The target is the excreted virulence factor EspC (Type VII ESX diderm) from Cellulomonas.

Target sequence: MTSTELYAKAHDLETLANDVEGCVDPAKTVASSPDWDCDNATDVRDALKHWRSAAQNAARNLRDEAARVRGEARKAENREDEAREEREREREREAR

Starting minibinder sequence: SKKDEKLYKIIKRMISVVKRLKEVGEIDAFAKFKFLKVIVAGAKQLKDPKFIEEAKKMIKEVQ

Computed backbone of the complex, before any changes:
């Protein structure tokens, strides 16, 4: 993968992490609706607790992966730069 | 109604997150099950048959 593609992947992972955490408040709004009947209240409250915990874990994992991918992007960028510099030196030698 | 439309948009956003987590492999079966419980509970509040049918389709696709 090119450095550009790797940086884009890291950005997408960070964006997803933010979206995952950003859904906690909307999920709470759904769970807090006054239209809930009594039979569902406990089940929904339990599910909301799991949503928050699972979202926090997933977001943490996504940000860790994004950091790893960004490190790989920097390595790819360095190799691309080195390859370009080497081609430029060869061109200069041939053009004497 | 506007109440149903507002609720449907929230449900759709939540489903989108589950789908994207599944695509990148950052969701296990227990987390997916818990996310879907909140989504289903929200969908049960919908009253307009149009929104109910659309929500059911999206939930089935993510399961």

All structures and binding effects described here are computed, not measured.

Phe35→Asn, in the binder's second helix, is predicted to weaken binding relative to the starting design, which serves as the reference until a variant beats it. The phenyl ring lies against target Trp51, Ala54 and Ala55, whereas asparagine only grazes Ala47. A small amide is probably a poor cover for this nonpolar patch.

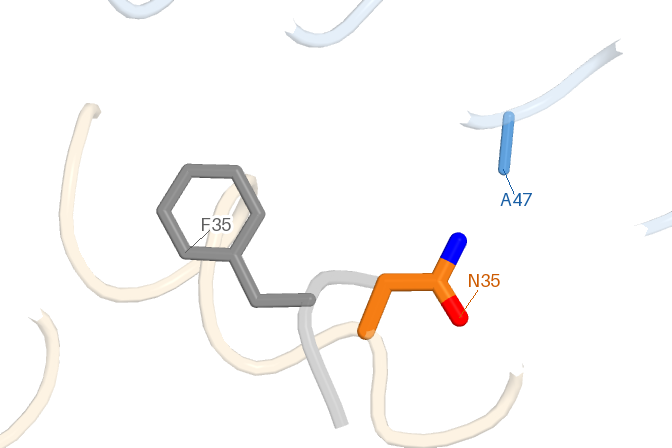
Phe35→Asn near target Ala47, with the old side chain gray, the new one orange and target residues blue. Only one of the repeated predictions is pictured each time, with dashes for its possible hydrogen bonds; the discussion ignores those that don't recur across predictions.

With Ile10→Phe in the first helix and Phe35→Ile and Gln45→Trp in the second, the modelled interface deteriorates. Position 10 trades target Pro26 and Val30 for Ala27, Ile35 keeps only target Trp51, and Trp45 adds target Cys38 to the existing Trp36 contact. Reduced coverage at position 35 may matter, but the effects cannot be separated.

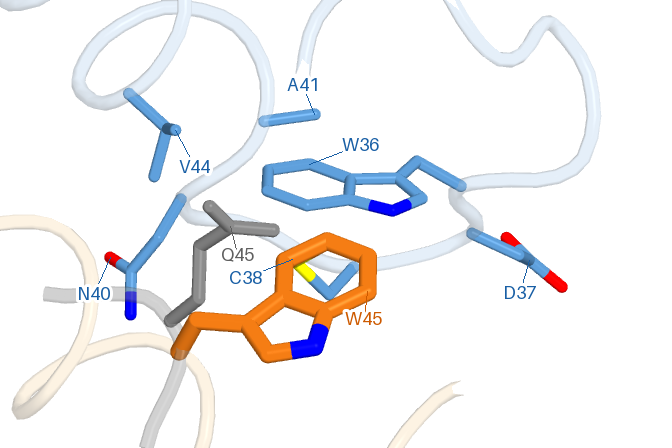
Gln45→Trp with target Trp36, Asp37 and Cys38.

Arg13→Met, in the first helix, underperforms in silico. Arginine hydrogen-bonds to the backbone of target Gly22 and rests on Cys23. The methionine side chain cannot donate that bond, and it settles on target Pro26 and Ala27 as the binder shifts, suggesting that arginine helps hold the helices in register.

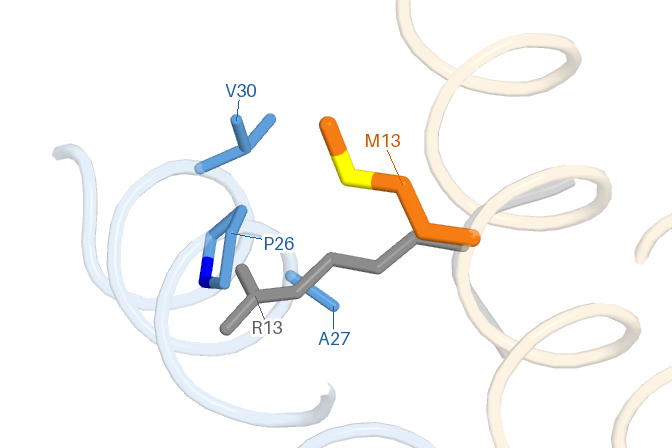
Arg13→Met beside target Pro26, Ala27 and Val30.

Gln45→Asp is predicted to diminish binding. Glutamine leans on Trp36 in a target loop, while the variant cannot be placed reliably. Aspartate is shorter and would bring negative charge toward target Asp35 and Asp37, so repulsion is a plausible cause.

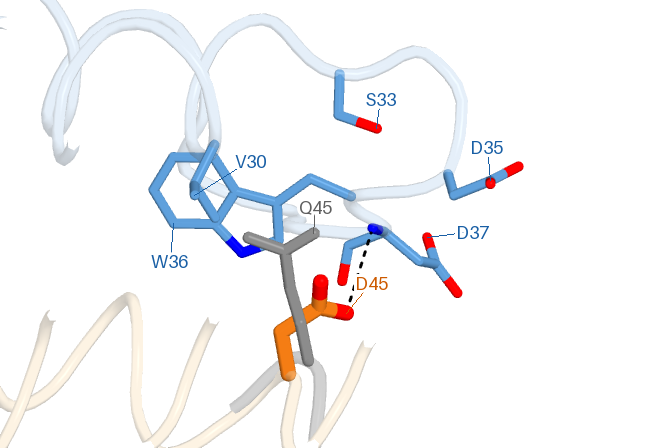
Gln45→Asp with target Asp35, Trp36 and Asp37.

Arg20→Tyr, in the first helix, is predicted to weaken binding sharply. Arginine lies across target Leu16 and Asp19 and forms a salt bridge with the latter. No dependable binding geometry emerges with tyrosine, perhaps because a neutral ring cannot replace that charge pair.

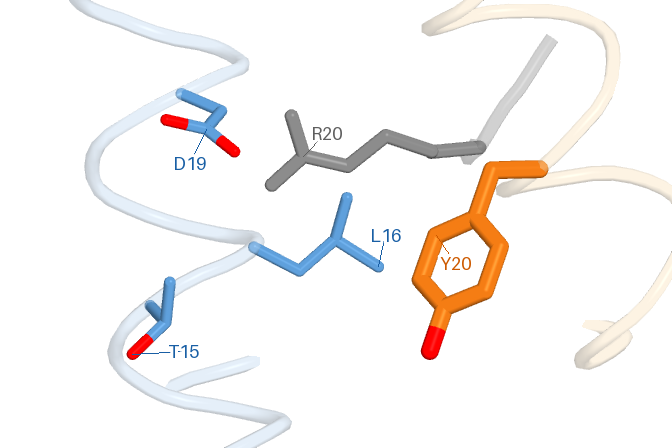
Arg20→Tyr with target Thr15, Leu16 and Asp19.

The variant combining Ile10→Tyr, Arg20→Ala and Ala31→Ser underperforms badly in silico, and its placement is uncertain. In the reference, Ile10 covers target Pro26 and Val30, while Ala31 in the second helix just brushes target Ala54. Removing the Arg20 salt bridge is again a suspect, although either accompanying mutation could contribute.

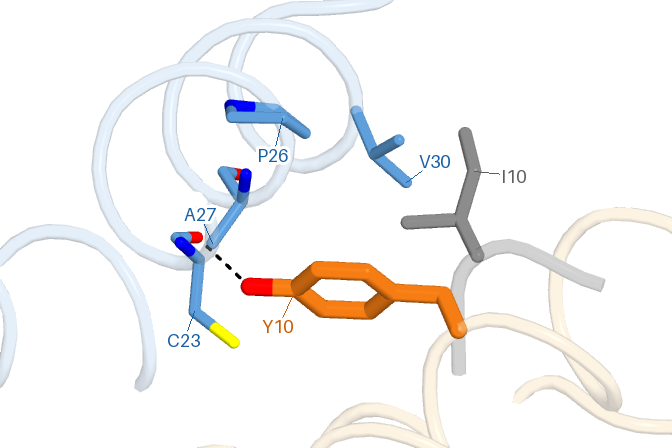
Ile10→Tyr with target Pro26, Ala27 and Val30.

With Leu21→Phe in the first helix, the modelled interface deteriorates severely. Leucine fits against target Leu16 and Val20, but phenylalanine yields no convincing arrangement of the complex. Both are hydrophobic, so the likely problem is the bulk and shape of the ring.

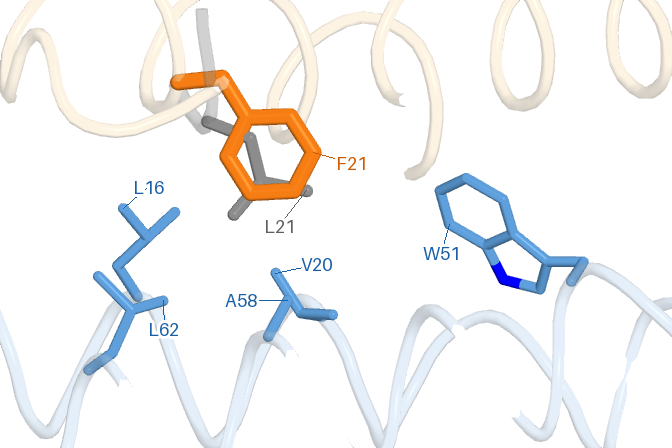
Leu21→Phe among target Leu16, Val20, Trp51 and Leu62.

Leu7→His, early in the first helix, is predicted to diminish binding. Leucine skims target Val30, and histidine makes similarly faint contact with Trp36 and Cys38. The cost seems to come from a shift of the whole binder: its loop residue Glu26 gains a hydrogen bond to target Asn61, but Arg13 leaves target Gly22 and Cys23, and Leu21 leaves target Leu16.

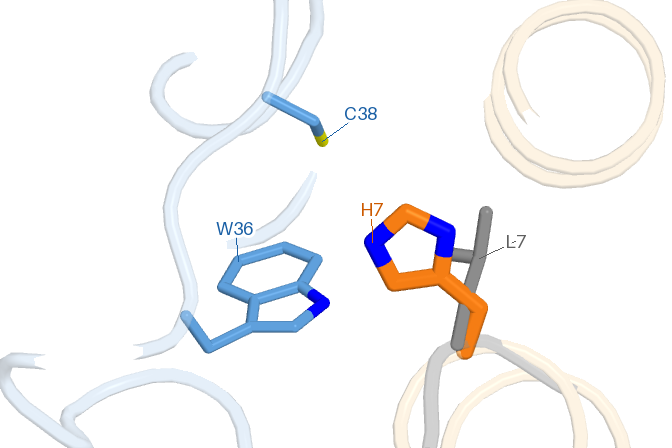
Leu7→His near target Trp36 and Cys38.

Arg13→Pro underperforms in silico, with no trustworthy structure of the complex to inspect. Like methionine, proline cannot supply the hydrogen bond to target Gly22. It also lacks a backbone amide hydrogen and may distort the first helix.

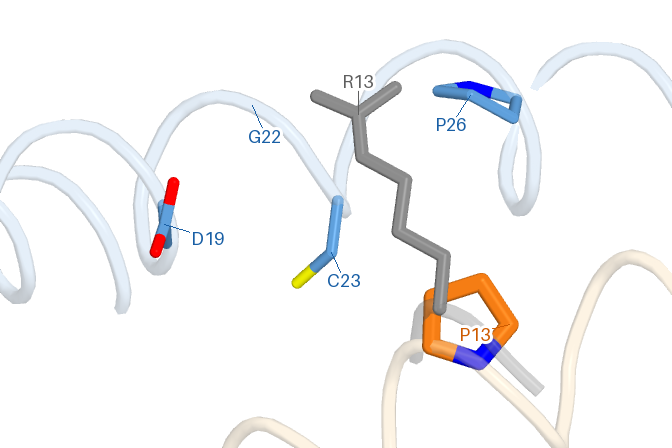
Arg13→Pro with target Gly22, Cys23 and Pro26.

Lys3→Phe, near the binder's amino terminus, is predicted to strengthen binding, and this variant becomes the reference. Lysine contacts only target Asp35, whereas the ring spreads over Val30, Ser33, Asp35 and Trp36. This region apparently rewards a broad nonpolar face more than a positive charge. Elsewhere, binder Gln45 gains target Asp37, Val24 moves from target Leu16 to Leu13, and Leu21 loses target Val20.

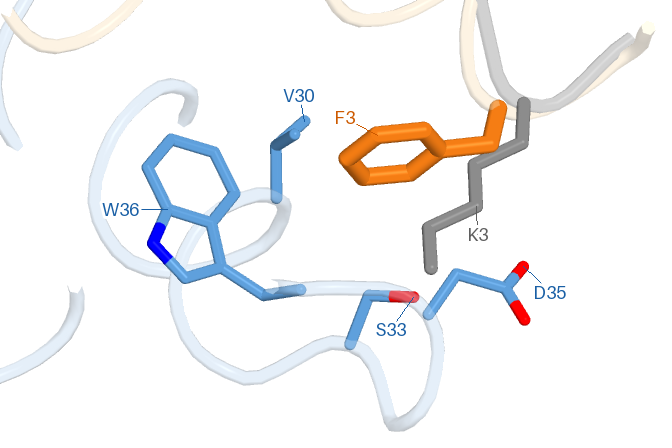
Lys3→Phe with target Val30, Ser33, Asp35 and Trp36.

With Val24→Trp, at the other end of the first helix, the modelled interface improves, and the mutation is kept alongside Phe3. Valine reaches only target Leu13, while the indole also meets Lys9, probably burying more of that target helix. The binder's neighbouring residues adjust, with Glu26 releasing target Leu62 and Ile27 picking up target Asn61 and Leu62.

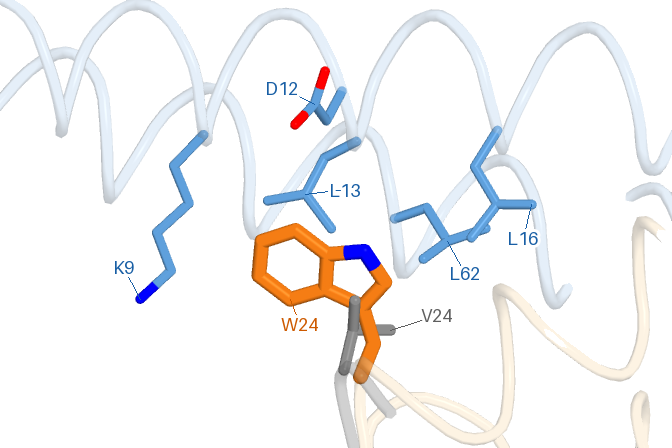
Val24→Trp with target Lys9, Leu13 and Leu16.

Ile10→Asp is predicted to diminish binding greatly. In the current reference, isoleucine sits on target Pro26 and Ala27, and aspartate retains only Pro26. The binder shifts, pulling its Phe3 off target Ser33, Asp35 and Trp36, and new contacts from binder Met14 and Val17 do not compensate. Stripping water from a carboxylate against this nonpolar surface is probably costly.

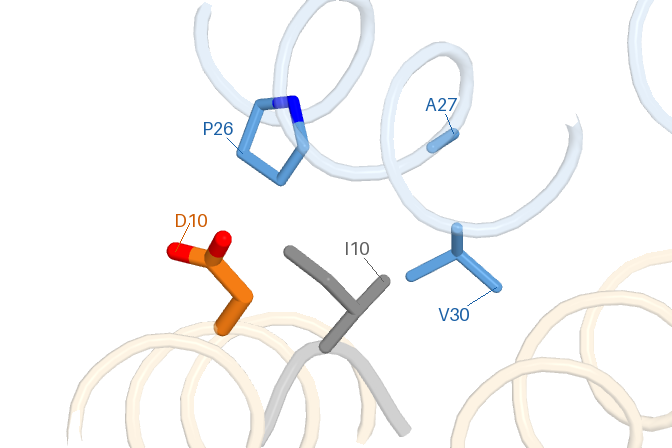
Ile10→Asp beside target Pro26, Ala27 and Val30.

Together, Lys37→Arg, Ala41→Leu and Lys44→Ser in the second helix are predicted to boost binding, and all three enter the reference. Leu41 extends alanine's contact with target Val44 to include Asp43. Positions 37 and 44 stay peripheral, with Arg37 grazing target Asp43 and Ala47, and Ser44 grazing target Asn40. Binder Glu26, Lys34 and Phe35 also recover target Leu62, His50 and Ala54, respectively, while Ile27 and Asp28 of the binder lose contacts. Fuller packing by leucine is an attractive explanation, but no variant isolates it.

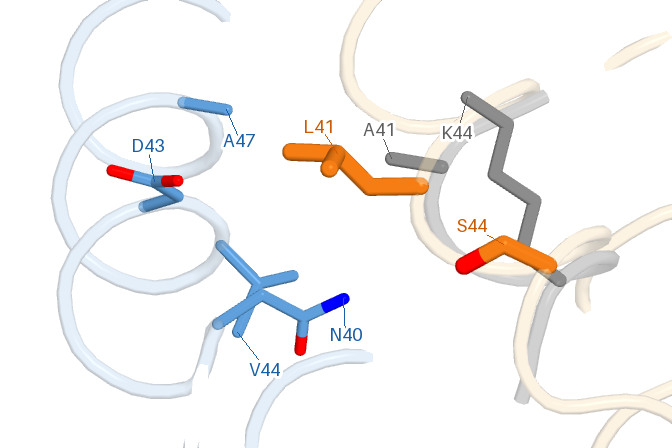
Ala41→Leu and Lys44→Ser with target Asn40, Asp43 and Val44.

Val38→Pro, in the second helix, leaves predicted binding essentially unchanged and is not carried forward. Proline contacts target Ala47, Leu48 and Trp51 just as valine does. Target Trp51 loses binder Ile39 but gains binder Val17 and Val18. The compact nonpolar ring seems an adequate substitute here, despite proline's usual cost in a helix.

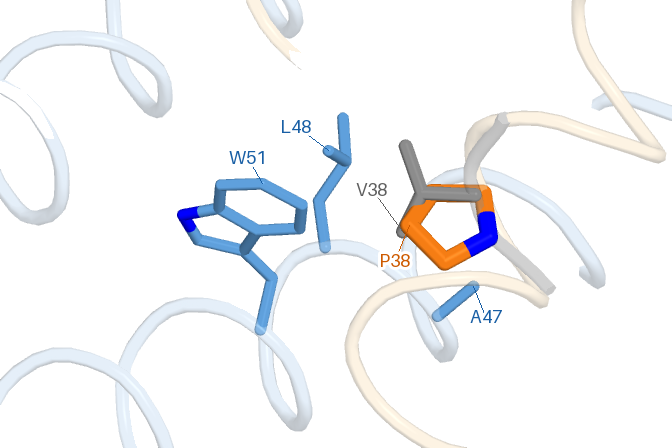
Val38→Pro with target Ala47, Leu48 and Trp51.

When Val17→Thr, Leu21→Ile and Val38→Ala are combined, the modelled interface deteriorates drastically, and the binder has no well-defined position. In the reference, Val17 in the first helix contacts target Asp19 and Val20, Leu21 contacts target Leu16, and Val38 lies on the patch around target Trp51. The mutations may disturb nonpolar packing on both helices, but this variant alone cannot apportion the loss.

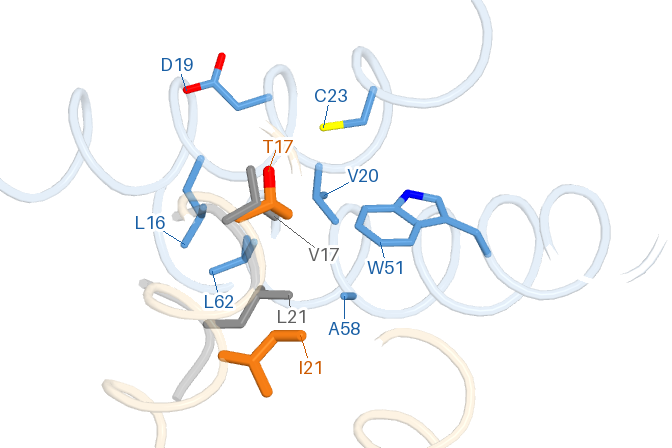
Val17→Thr and Leu21→Ile, laid onto the earlier design's pose, with target Leu16, Asp19 and Val20.

Leu21→Ile alone is predicted to weaken binding substantially. Leucine's contact with target Leu16 disappears, and isoleucine finds no lasting partner. Binder Glu26, Phe35 and Ile39 also lose target Leu62, Ala54 and Trp51, respectively. Since both an isomer of leucine and the larger phenylalanine fare so poorly, this site appears to select for precise shape.

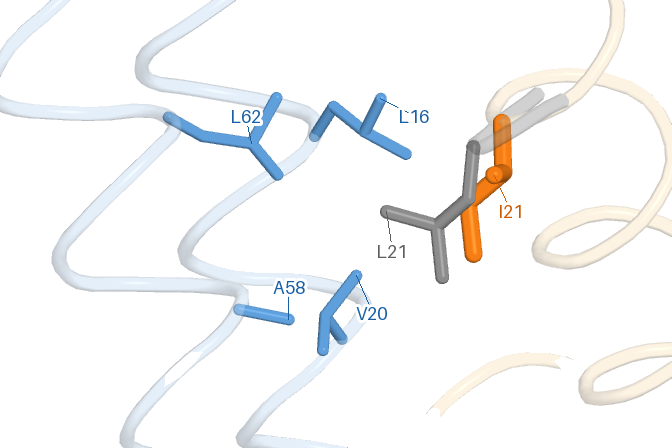
Leu21→Ile among target Leu16, Val20, Ala58 and Leu62.

The combination of Phe3→Ala, Val17→Ala and Leu41→Phe underperforms by a wide margin in silico and gives no reliable docking. It removes the ring that covers the target's Trp36 loop, trims the side chain on target Asp19 and Val20, and adds bulk beside target Asp43 and Val44. Lost packing, crowding or both could be responsible.

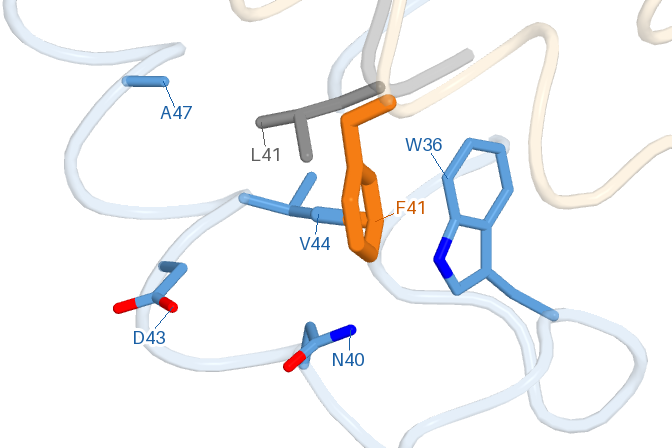
Leu41→Phe with target Trp36, Asp43 and Val44.

Val17→Thr by itself is predicted to diminish binding, so the reference stands. Threonine keeps valine's contact with target Val20 but loses Asp19. The two side chains are nearly the same shape, which suggests that a hydroxyl is less welcome here than a methyl group.

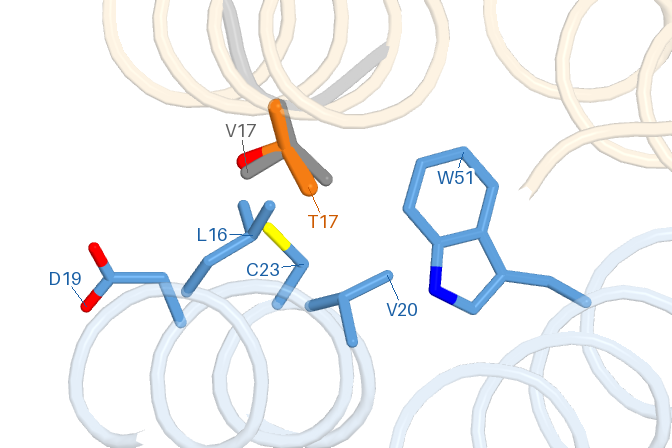
Val17→Thr with target Asp19, Val20 and Cys23.

The best design carries Lys3→Phe, Val24→Trp, Lys37→Arg, Ala41→Leu and Lys44→Ser. It far outperforms the starting design in silico, and its interface is predicted with confidence.

Final sequence: SKFDEKLYKIIKRMISVVKRLKEWGEIDAFAKFKFLRVIVLGASQLKDPKFIEEAKKMIKEVQ

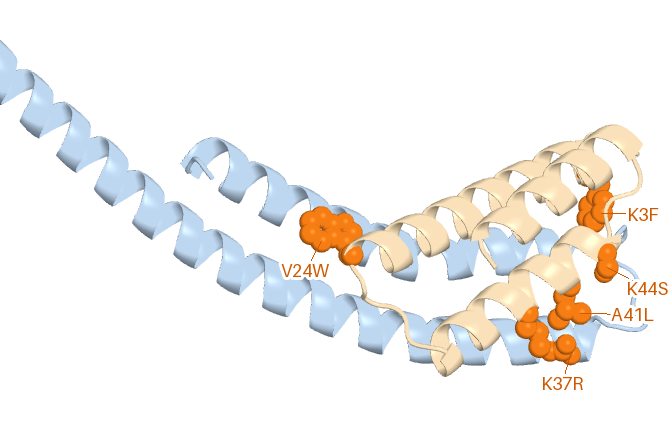
The whole final complex, with the target pale blue, the binder pale orange and side chains that differ from the start as orange spheres.

Against this target, the predictions favor a largely nonpolar first helix with an aromatic residue at each end: Phe3 on the target loop containing Ser33, Asp35 and Trp36, and Trp24 on target Lys9, Leu13 and Leu16. Between them, they favor aliphatic Ile10 and Val17, and specifically leucine at position 21. Two binder arginines supply polar anchors, Arg13 to the backbone of target Gly22 and Arg20 to target Asp19.

On the second helix, the preferred design surrounds target Trp51 with Phe35, Ile39 and a compact nonpolar residue at position 38. Leu41, supported only as part of a combination, covers target Asp43 and Val44, while Gln45 rests on target Trp36 and hydrogen-bonds to the backbone of Asp37. The predictions argue against aspartate at binder positions 10 or 45, small polar side chains at 17 or 35, replacing either anchoring arginine, and reshaping Leu21, however conservative the mutation looks.